# Sequence edits to an antibody Fv against a DUF2283 domain-containing protein

The target is a DUF2283 domain-containing protein from the TACK group.

Target sequence: MRVEYDRESDILYIKFRDSKIVDTRMLGEDVYVDVGEGGNFVGIEIWRASQNAILPISKDLAEELKATLERSA

Starting Fv, numbered sequentially along each chain: VH: QVQLKESGPGLVAPSQSLSITCTVSGFSLTGYFGNWVRQPPEKGLEWLGMIRSDGVTEYNSALKSRLSITKDNSKSQVFLKMNSLQTDDTARYYCAMSKPHGGFEYWGQGTLVTVSA VL: NIMMTQSPSSLAVSAGEKVTMSCKSSQSVLYSPYNKNYLAWYQQKPGQSPKLLIYWASDRASGVPDRFTGSGSGTDFTLTINSVQTEDLAVYYCHQYKLPSTFGGGTKLEIK

A model of the two together, with the target as the first chain:
Amino acid sequence: MRVEYDRESDILYIKFRDSKIVDTRMLGEDVYVDVGEGGNFVGIEIWRASQNAILPISKDLAEELKATLERSA
Amino acid sequence: QVQLKESGPGLVAPSQSLSITCTVSGFSLTGYFGNWVRQPPEKGLEWLGMIRSDGVTEYNSALKSRLSITKDNSKSQVFLKMNSLQTDDTARYYCAMSKPHGGFEYWGQGTLVTVSA
Amino acid sequence: NIMMTQSPSSLAVSAGEKVTMSCKSSQSVLYSPYNKNYLAWYQQKPGQSPKLLIYWASDRASGVPDRFTGSGSGTDFTLTINSVQTEDLAVYYCHQYKLPSTFGGGTKLEIK
Repeated sequence: MRVEYDRESDILYIKFRDSKIVDTRMLGEDVYVDVGEGGNFVGIEIWRASQNAILPISKDLAEELKATLERSA
Repeated sequence: QVQLKESGPGLVAPSQSLSITCTVSGFSLTGYFGNWVRQPPEKGLEWLGMIRSDGVTEYNSALKSRLSITKDNSKSQVFLKMNSLQTDDTARYYCAMSKPHGGFEYWGQGTLVTVSA
Repeated sequence: NIMMTQSPSSLAVSAGEKVTMSCKSSQSVLYSPYNKNYLAWYQQKPGQSPKLLIYWASDRASGVPDRFTGSGSGTDFTLTINSVQTEDLAVYYCHQYKLPSTFGGGTKLEIK
């Protein structure tokens, strides 16, 4: 599993296989799946990733760190 | 057989609004991005904006305040609305379809819109 | 916005000759997960709608003759027509489709 972020398009790409991608299909708003020959799953794209993934994950991590530090004290 | 057909008003007075309908046949609009492109007489192509397969829109930044793109997947239609028309908005208006990460694979014949008092 | 500059603005050649036209982007159009460039070429014959020739900088669209070749990387891209035919008379546009999308000004090809 490899994770790449394309800053200019704001797309977070999660690759599960090293296969040639032949199609990109919609799963939902801002979520697309990359498929290879025969419909084989290759990866997932999160579009507008800064608002859909990066900011929410960063907020959750900050809250968890704060809670962890308060317990340690 | 894939066909795209733009339907618009032809002649529009300055300061009025433009509404154009792109009707798609021969394939499912689901899974495609709907793009709008215009071409003034004797000039090049200008991208206006698009609506993704998921319904998210993107617009040409210079024109964004005047544009609205919507669609109806059940009717296989994509719509362009443009406000506050001026004479330099005179152009042939095309709809064009693309897959995610794809070029504009299908084009309509375009509809001429003339903005004249 | 990414500016697209095409050159030359026009050229004329004899049928059977090779032509090369240039397209330069003001910044990268790379989609790094695929290591491919958001670059397309269109042919617009007189009185007709644009027709997609090339996407991903070098991939030929369905039904496009193999005399049309796209190449280039980074910010410099080239459309080559090997052995130009009389029906190739058109304006050729390059297009970056990394949002927001922009077109080049076009290269007009005439056949002597």

All structures and all effects of sequence changes are inferred from computational prediction, not measured.

## Heavy-chain loops and the tip of CDR-L1

Trial 1 combines VH V56E and VH H101N. V56, in CDR-H2, rests against target E29 and R48, while H101, in CDR-H3, contacts target W47 and hydrogen-bonds to E45. The variant is predicted to bind far less avidly than the parent sequence. It yields no reliable complex. Charge repulsion from E29 or loss of the histidine ring could contribute, but the two edits cannot be separated.

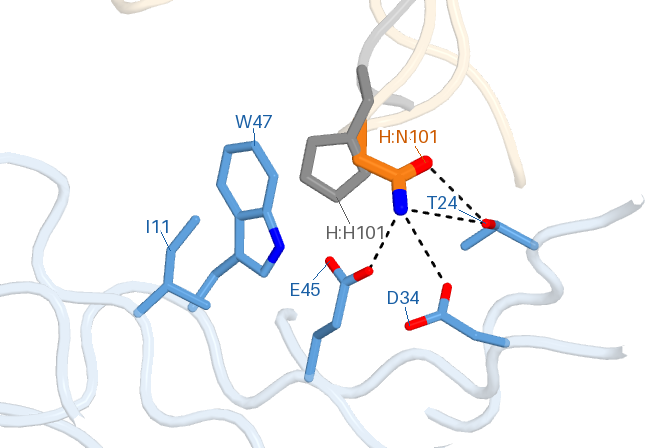
VH H101N near target T24, E45 and W47, with the old side chain in gray, the new one in orange and target residues in blue. Only one of the repeated predictions is pictured each time, with dashes for its possible hydrogen bonds; the text counts only contacts that most of the models share.

Trial 2 makes VH F33L in CDR-H1, where the phenylalanine lies against target Y32 and W47. Relative to the parent sequence, the predicted outcome is a large loss. The model cannot place the variant with confidence. Leucine is hydrophobic, but probably lacks the flat shape needed to fit against two aromatic rings.

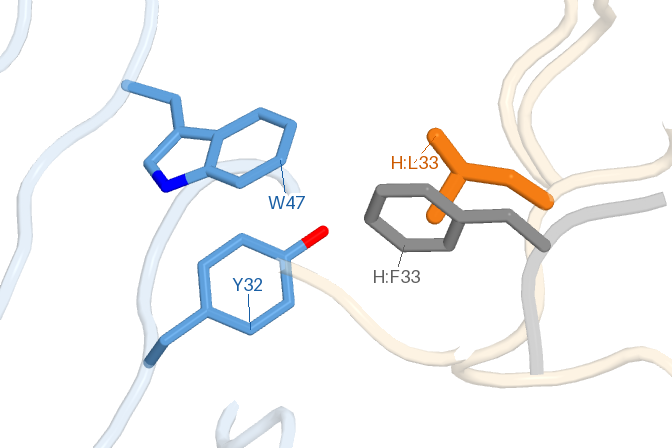
VH F33L beside target Y32 and W47.

Trial 3 makes VL Y34W in CDR-L1. The tyrosine contacts target I21 and hydrogen-bonds to target D34 and E45. With this edit, engagement is expected to be roughly preserved, and the parent sequence is kept. Tryptophan lies against target Y13, I21 and D34 without those hydrogen bonds, so broader aromatic contact may offset their loss.

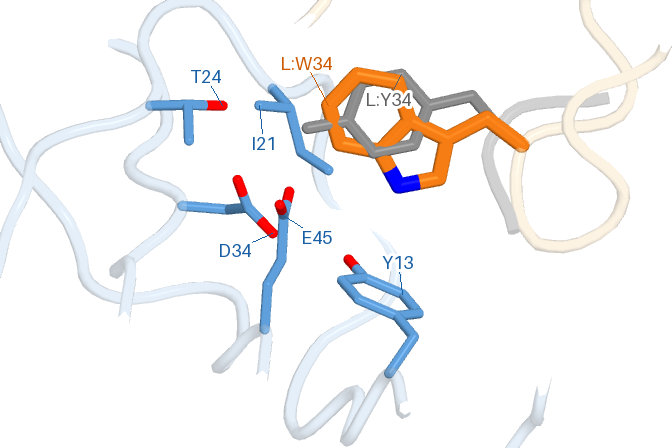
VL Y34W among target Y13, I21, D34 and E45.

Trial 4 makes VH V56Y alone, replacing the valine next to target E29 and R48. The variant should, by prediction, bind less avidly than the parent sequence. Its position on the target is uncertain, leaving no contacts to interpret, though the site may suit a compact side chain.

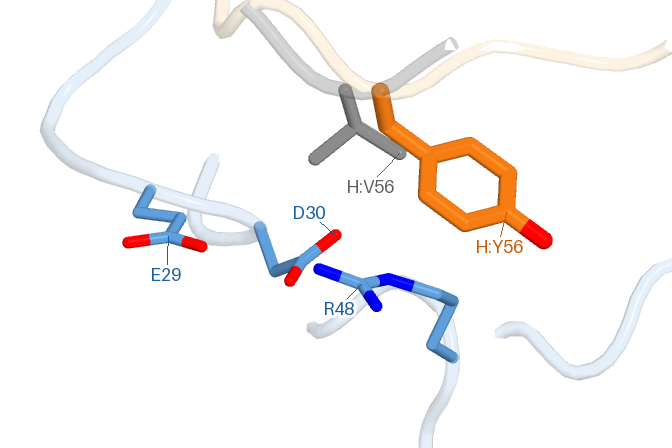
VH V56Y near target E29, D30 and R48.

Trial 5 pairs VH S53R with VH D54P in CDR-H2. Both original residues hydrogen-bond to target Y32. D54 also contacts target M26 and E29 and hydrogen-bonds to the backbone of D30, despite lying near that residue's negative charge. The computed outcome against the parent sequence is a large loss. No dependable binding mode emerges. Replacing two short polar residues with a long cation and a rigid ring may dismantle the hydrogen bonds around Y32.

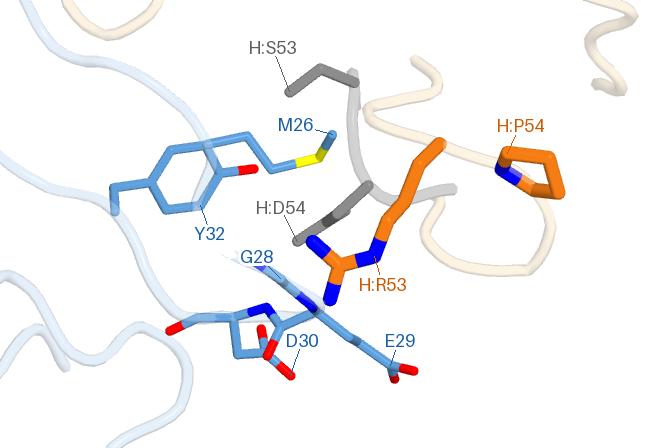
VH S53R and D54P overlaid on the earlier design's pose, near target M26, E29, D30 and Y32.

Trial 6 makes VL L30H in CDR-L1, where the leucine only grazes target D6. Engagement is predicted to be enhanced, and the variant becomes the parent sequence. Histidine makes equally little contact. Elsewhere, VL K98 gains a salt bridge to target D6, while VH K99 loses one to target D23. The benefit may be indirect, as the histidine's own contacts do not explain it.

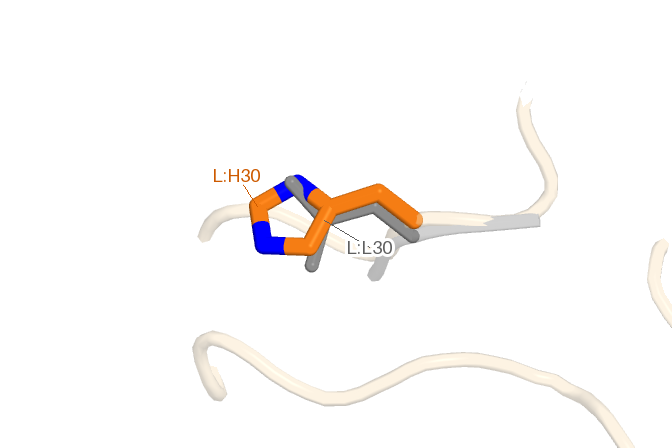
VL L30H, with no target residue close enough to be drawn.

Trial 7 makes VH D54P alone. The aspartate contacts target M26, E29 and Y32 and hydrogen-bonds to Y32 and the D30 backbone. This variant is expected to bind less avidly than the parent sequence. Proline makes no lasting contact with the target. VH R52 gains hydrogen bonds to target Y32 and the E29 backbone, while VH H101 loses contact with W47. The rearrangement apparently fails to replace the aspartate's interactions.

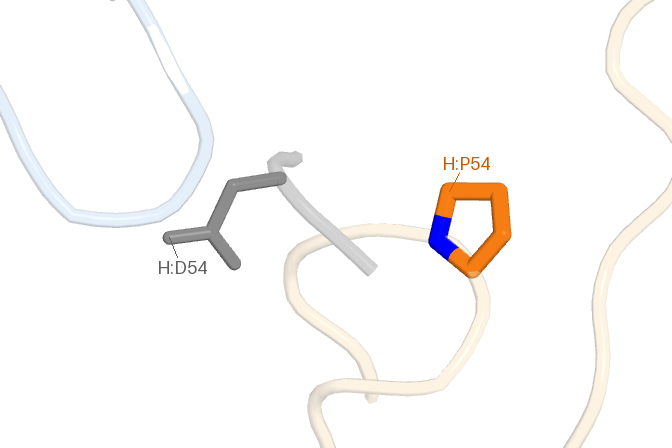
VH D54P with the old binder overlaid on the new pose and no target residue close enough to be drawn.

Trial 8 combines VH D54W and VL Y34N. D54 has the contacts just described, while VL Y34 lies against target Y13, I21 and D34 and hydrogen-bonds to T24, D34 and E45. Compared with the parent sequence, the modelled outcome is a large loss. The complex cannot be reliably positioned. Two well-connected residues change at once, so either or both could be responsible.

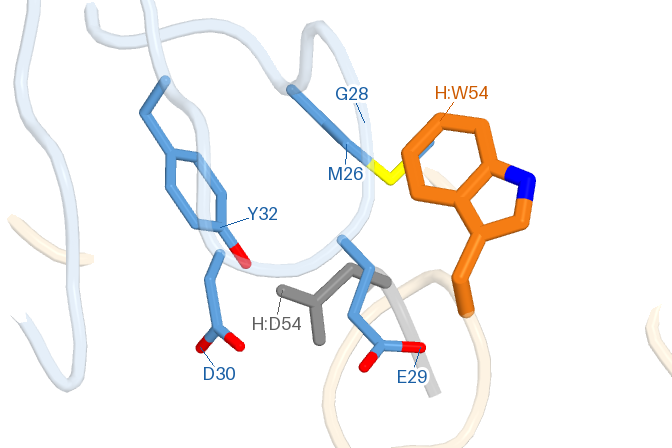
VH D54W overlaid on the earlier design's pose, near target M26, E29, D30 and Y32.

## CDR-L1 and the aromatic contacts

Trial 9 pairs VL Y31F with VL S32K. Y31 rests on target D6 and I11, and S32 hydrogen-bonds through its backbone to D6. Engagement is predicted to be enhanced, and both edits enter the parent sequence. F31 and K32 keep the same contacts, which therefore do not explain the gain. Phenylalanine may suit the nonpolar I11, and lysine may complement the acidic surroundings, but neither edit is tested alone.

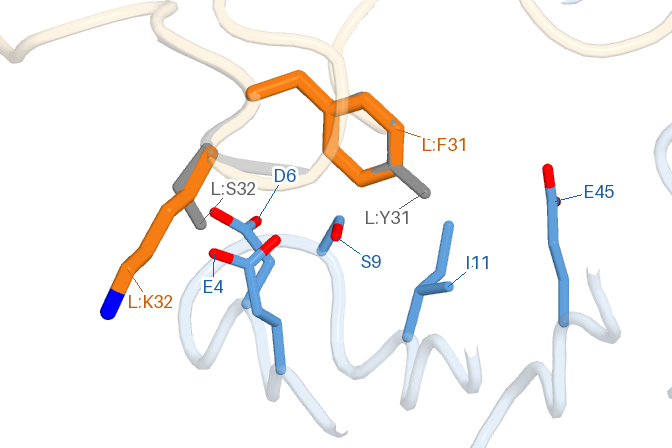
VL Y31F and S32K near target E4, D6, S9 and I11.

Trial 10 makes VL S28E, at a CDR-L1 position with no persistent target contact. The variant is predicted to bind less avidly than the parent sequence. The glutamate just brushes target E8. VH K99 regains its salt bridge to target D23 and VL Y34 gains contact with target Y13, but negative charge near an acidic loop may outweigh these additions.

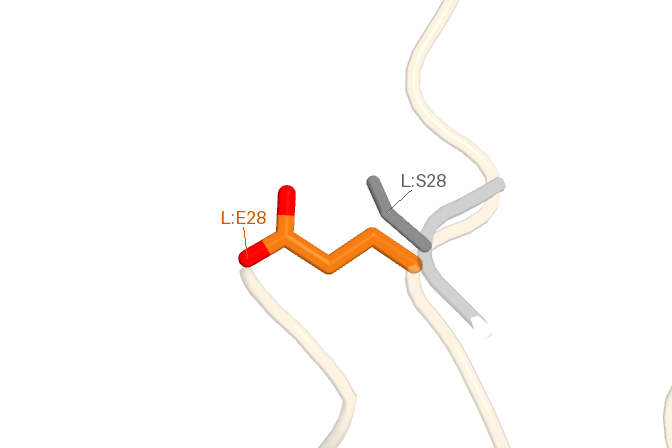
VL S28E, with no target residue close enough to be drawn.

Trial 11 makes VL Y34R. The tyrosine contacts target I21 and D34 and hydrogen-bonds to T24, D34 and E45. With the parent sequence as reference, the computed outcome is a large loss. The model finds no convincing placement. Although arginine could in principle pair with the nearby acids, the tolerance of tryptophan suggests that an aromatic ring matters more here than opposite charge.

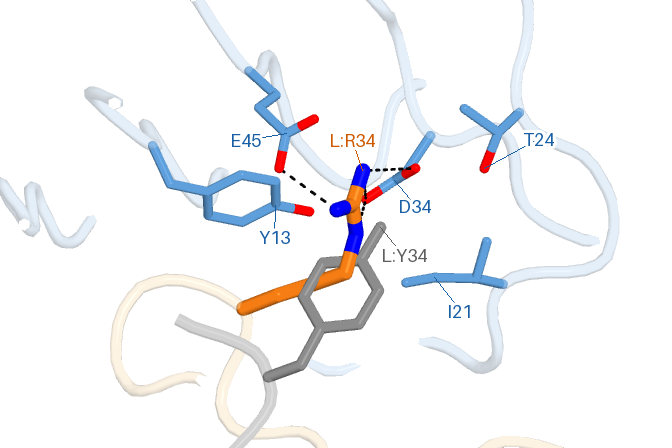
VL Y34R among target I21, T24, D34 and E45.

Trial 12 makes VH F33Y, adding a hydroxyl to the ring that meets target Y32 and W47. Engagement is expected to be severely impaired relative to the parent sequence. No trustworthy arrangement of the complex results. Together with F33L, this suggests a closely fitted site that needs a flat ring and lacks room or a partner for the hydroxyl.

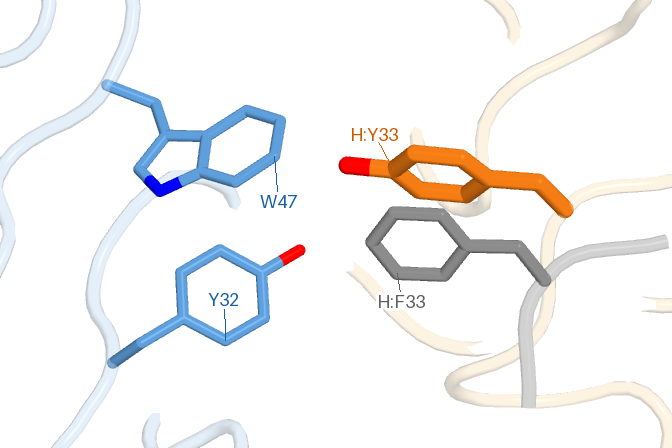
VH F33Y beside target Y32 and W47.

Trial 13 combines VL S28Y and VL F31L. S28 makes no regular contact, whereas F31 rests on target D6 and I11. The variant is predicted to bind far less avidly than the parent sequence. Y28 also stays clear of the target, and L31 keeps D6 but loses I11. VL K32 loses its backbone hydrogen bond to D6, and VL K98 no longer rests on target E8. Removing the ring at position 31 plausibly loosens this patch, although an effect of S28Y cannot be excluded.

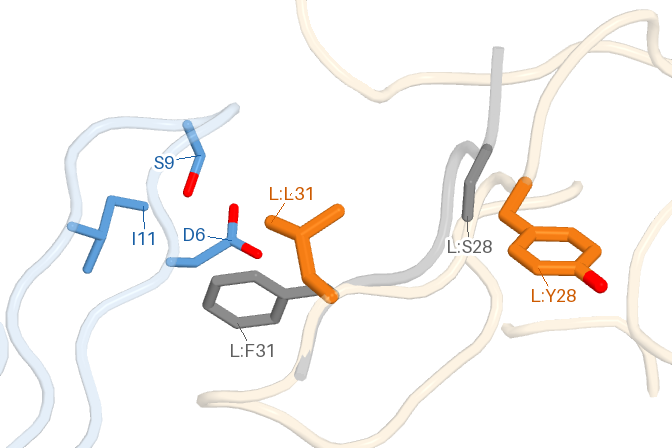
VL F31L and S28Y, with target D6, S9 and I11.

## CDR-L3 and CDR-H2

Trial 14 makes VL K98R in CDR-L3. The lysine forms salt bridges with target D6 and E8 and lies against E8 and S9. The predicted outcome over the parent sequence is a gain, and the edit is carried forward. Arginine keeps the contacts with E8 and S9 but shows neither salt bridge. Its broad, positive guanidinium group may fit this acidic loop better, though the contacts alone do not account for the gain.

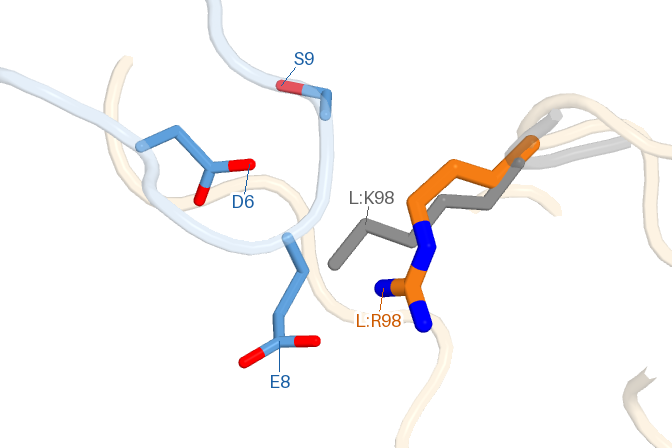
VL K98R near target D6, E8 and S9.

Trial 15 makes VH D54H. The aspartate contacts target M26 and E29 and hydrogen-bonds to Y32 and the D30 backbone. Engagement is predicted to be greatly impaired relative to the parent sequence. Histidine touches target M26, G28 and E29 but makes neither hydrogen bond, and VH S53 loses its own bond to Y32. Added contacts elsewhere, including VH P100 with target W47, do not compensate. As with proline, the aspartate's hydrogen bonds seem to matter more than relief of its repulsion from D30.

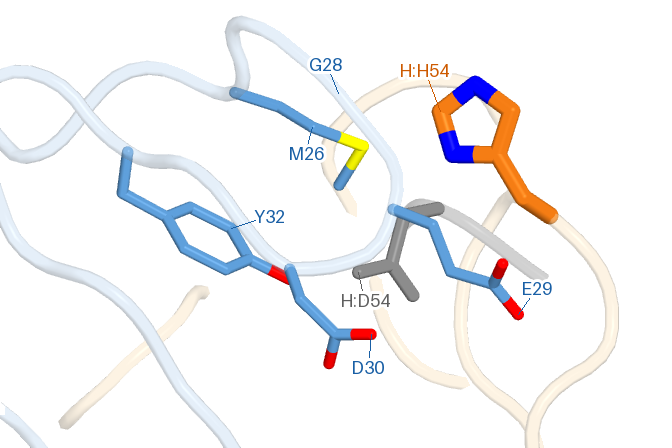
VH D54H near target M26, G28, E29, D30 and Y32.

Trial 16 makes VH R52Q in CDR-H2. The arginine forms a salt bridge with target D30 and rests on W47, close to the like-charged R48. The variant is expected to bind less avidly than the parent sequence, which is retained. Glutamine keeps W47 but loses the salt bridge. VH S53 and D54 both lose their hydrogen bonds to target Y32, and target M26 now contacts S53 instead of D54. The R52–D30 pair probably helps hold the loop in register.

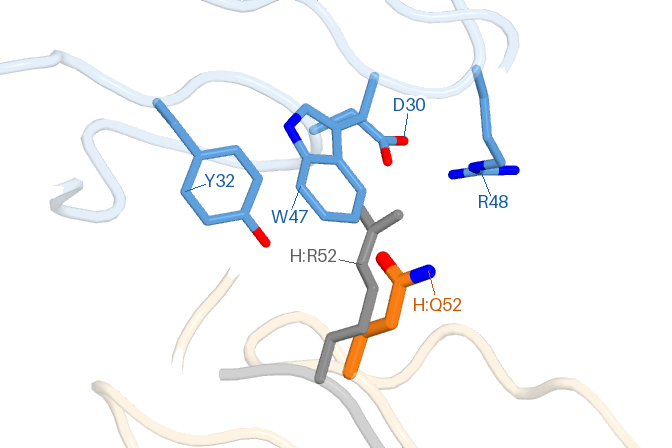
VH R52Q among target D30, Y32, W47 and R48.

## The interface as a whole

The best design comes from trial 14 and carries VL L30H, Y31F, S32K and K98R, with VH unchanged. Its interface is modelled with confidence, and it is predicted to bind far better than the starting Fv.

Final sequence: VH: QVQLKESGPGLVAPSQSLSITCTVSGFSLTGYFGNWVRQPPEKGLEWLGMIRSDGVTEYNSALKSRLSITKDNSKSQVFLKMNSLQTDDTARYYCAMSKPHGGFEYWGQGTLVTVSA VL: NIMMTQSPSSLAVSAGEKVTMSCKSSQSVHFKPYNKNYLAWYQQKPGQSPKLLIYWASDRASGVPDRFTGSGSGTDFTLTINSVQTEDLAVYYCHQYRLPSTFGGGTKLEIK

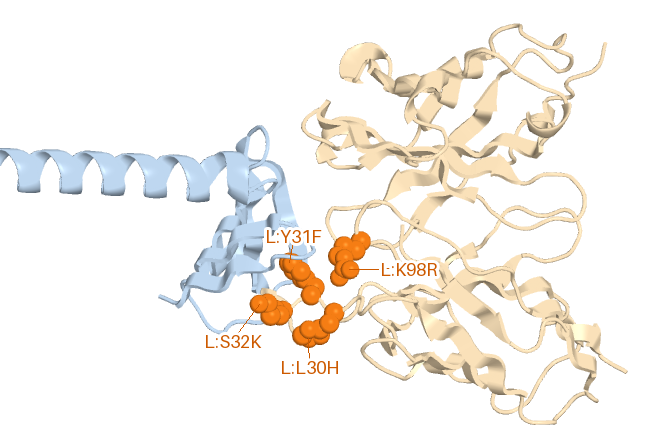
The final complex, with the target in pale blue, the binder in pale orange and side chains that differ from the start as orange spheres.

Around target Y32 and W47, the predictions favor phenylalanine at VH 33, arginine at VH 52 to pair with target D30, and short hydrogen-bonding residues at VH 53 and 54, particularly the aspartate. Valine is preferred to tyrosine at VH 56. VH P100 and H101 complete this surface, with H101 hydrogen-bonding to target E45, although neither is tested alone.

On the light chain, the predictions favor tyrosine or tryptophan at VL 34, against target I21. Near the acidic target D6 and E8, they favor histidine at VL 30, phenylalanine at VL 31 together with lysine at VL 32, and arginine at VL 98. They argue against negative charge at VL 28, arginine in place of the VL 34 ring, even conservative changes to VH F33, and edits that break the CDR-H2 hydrogen bonds to target Y32.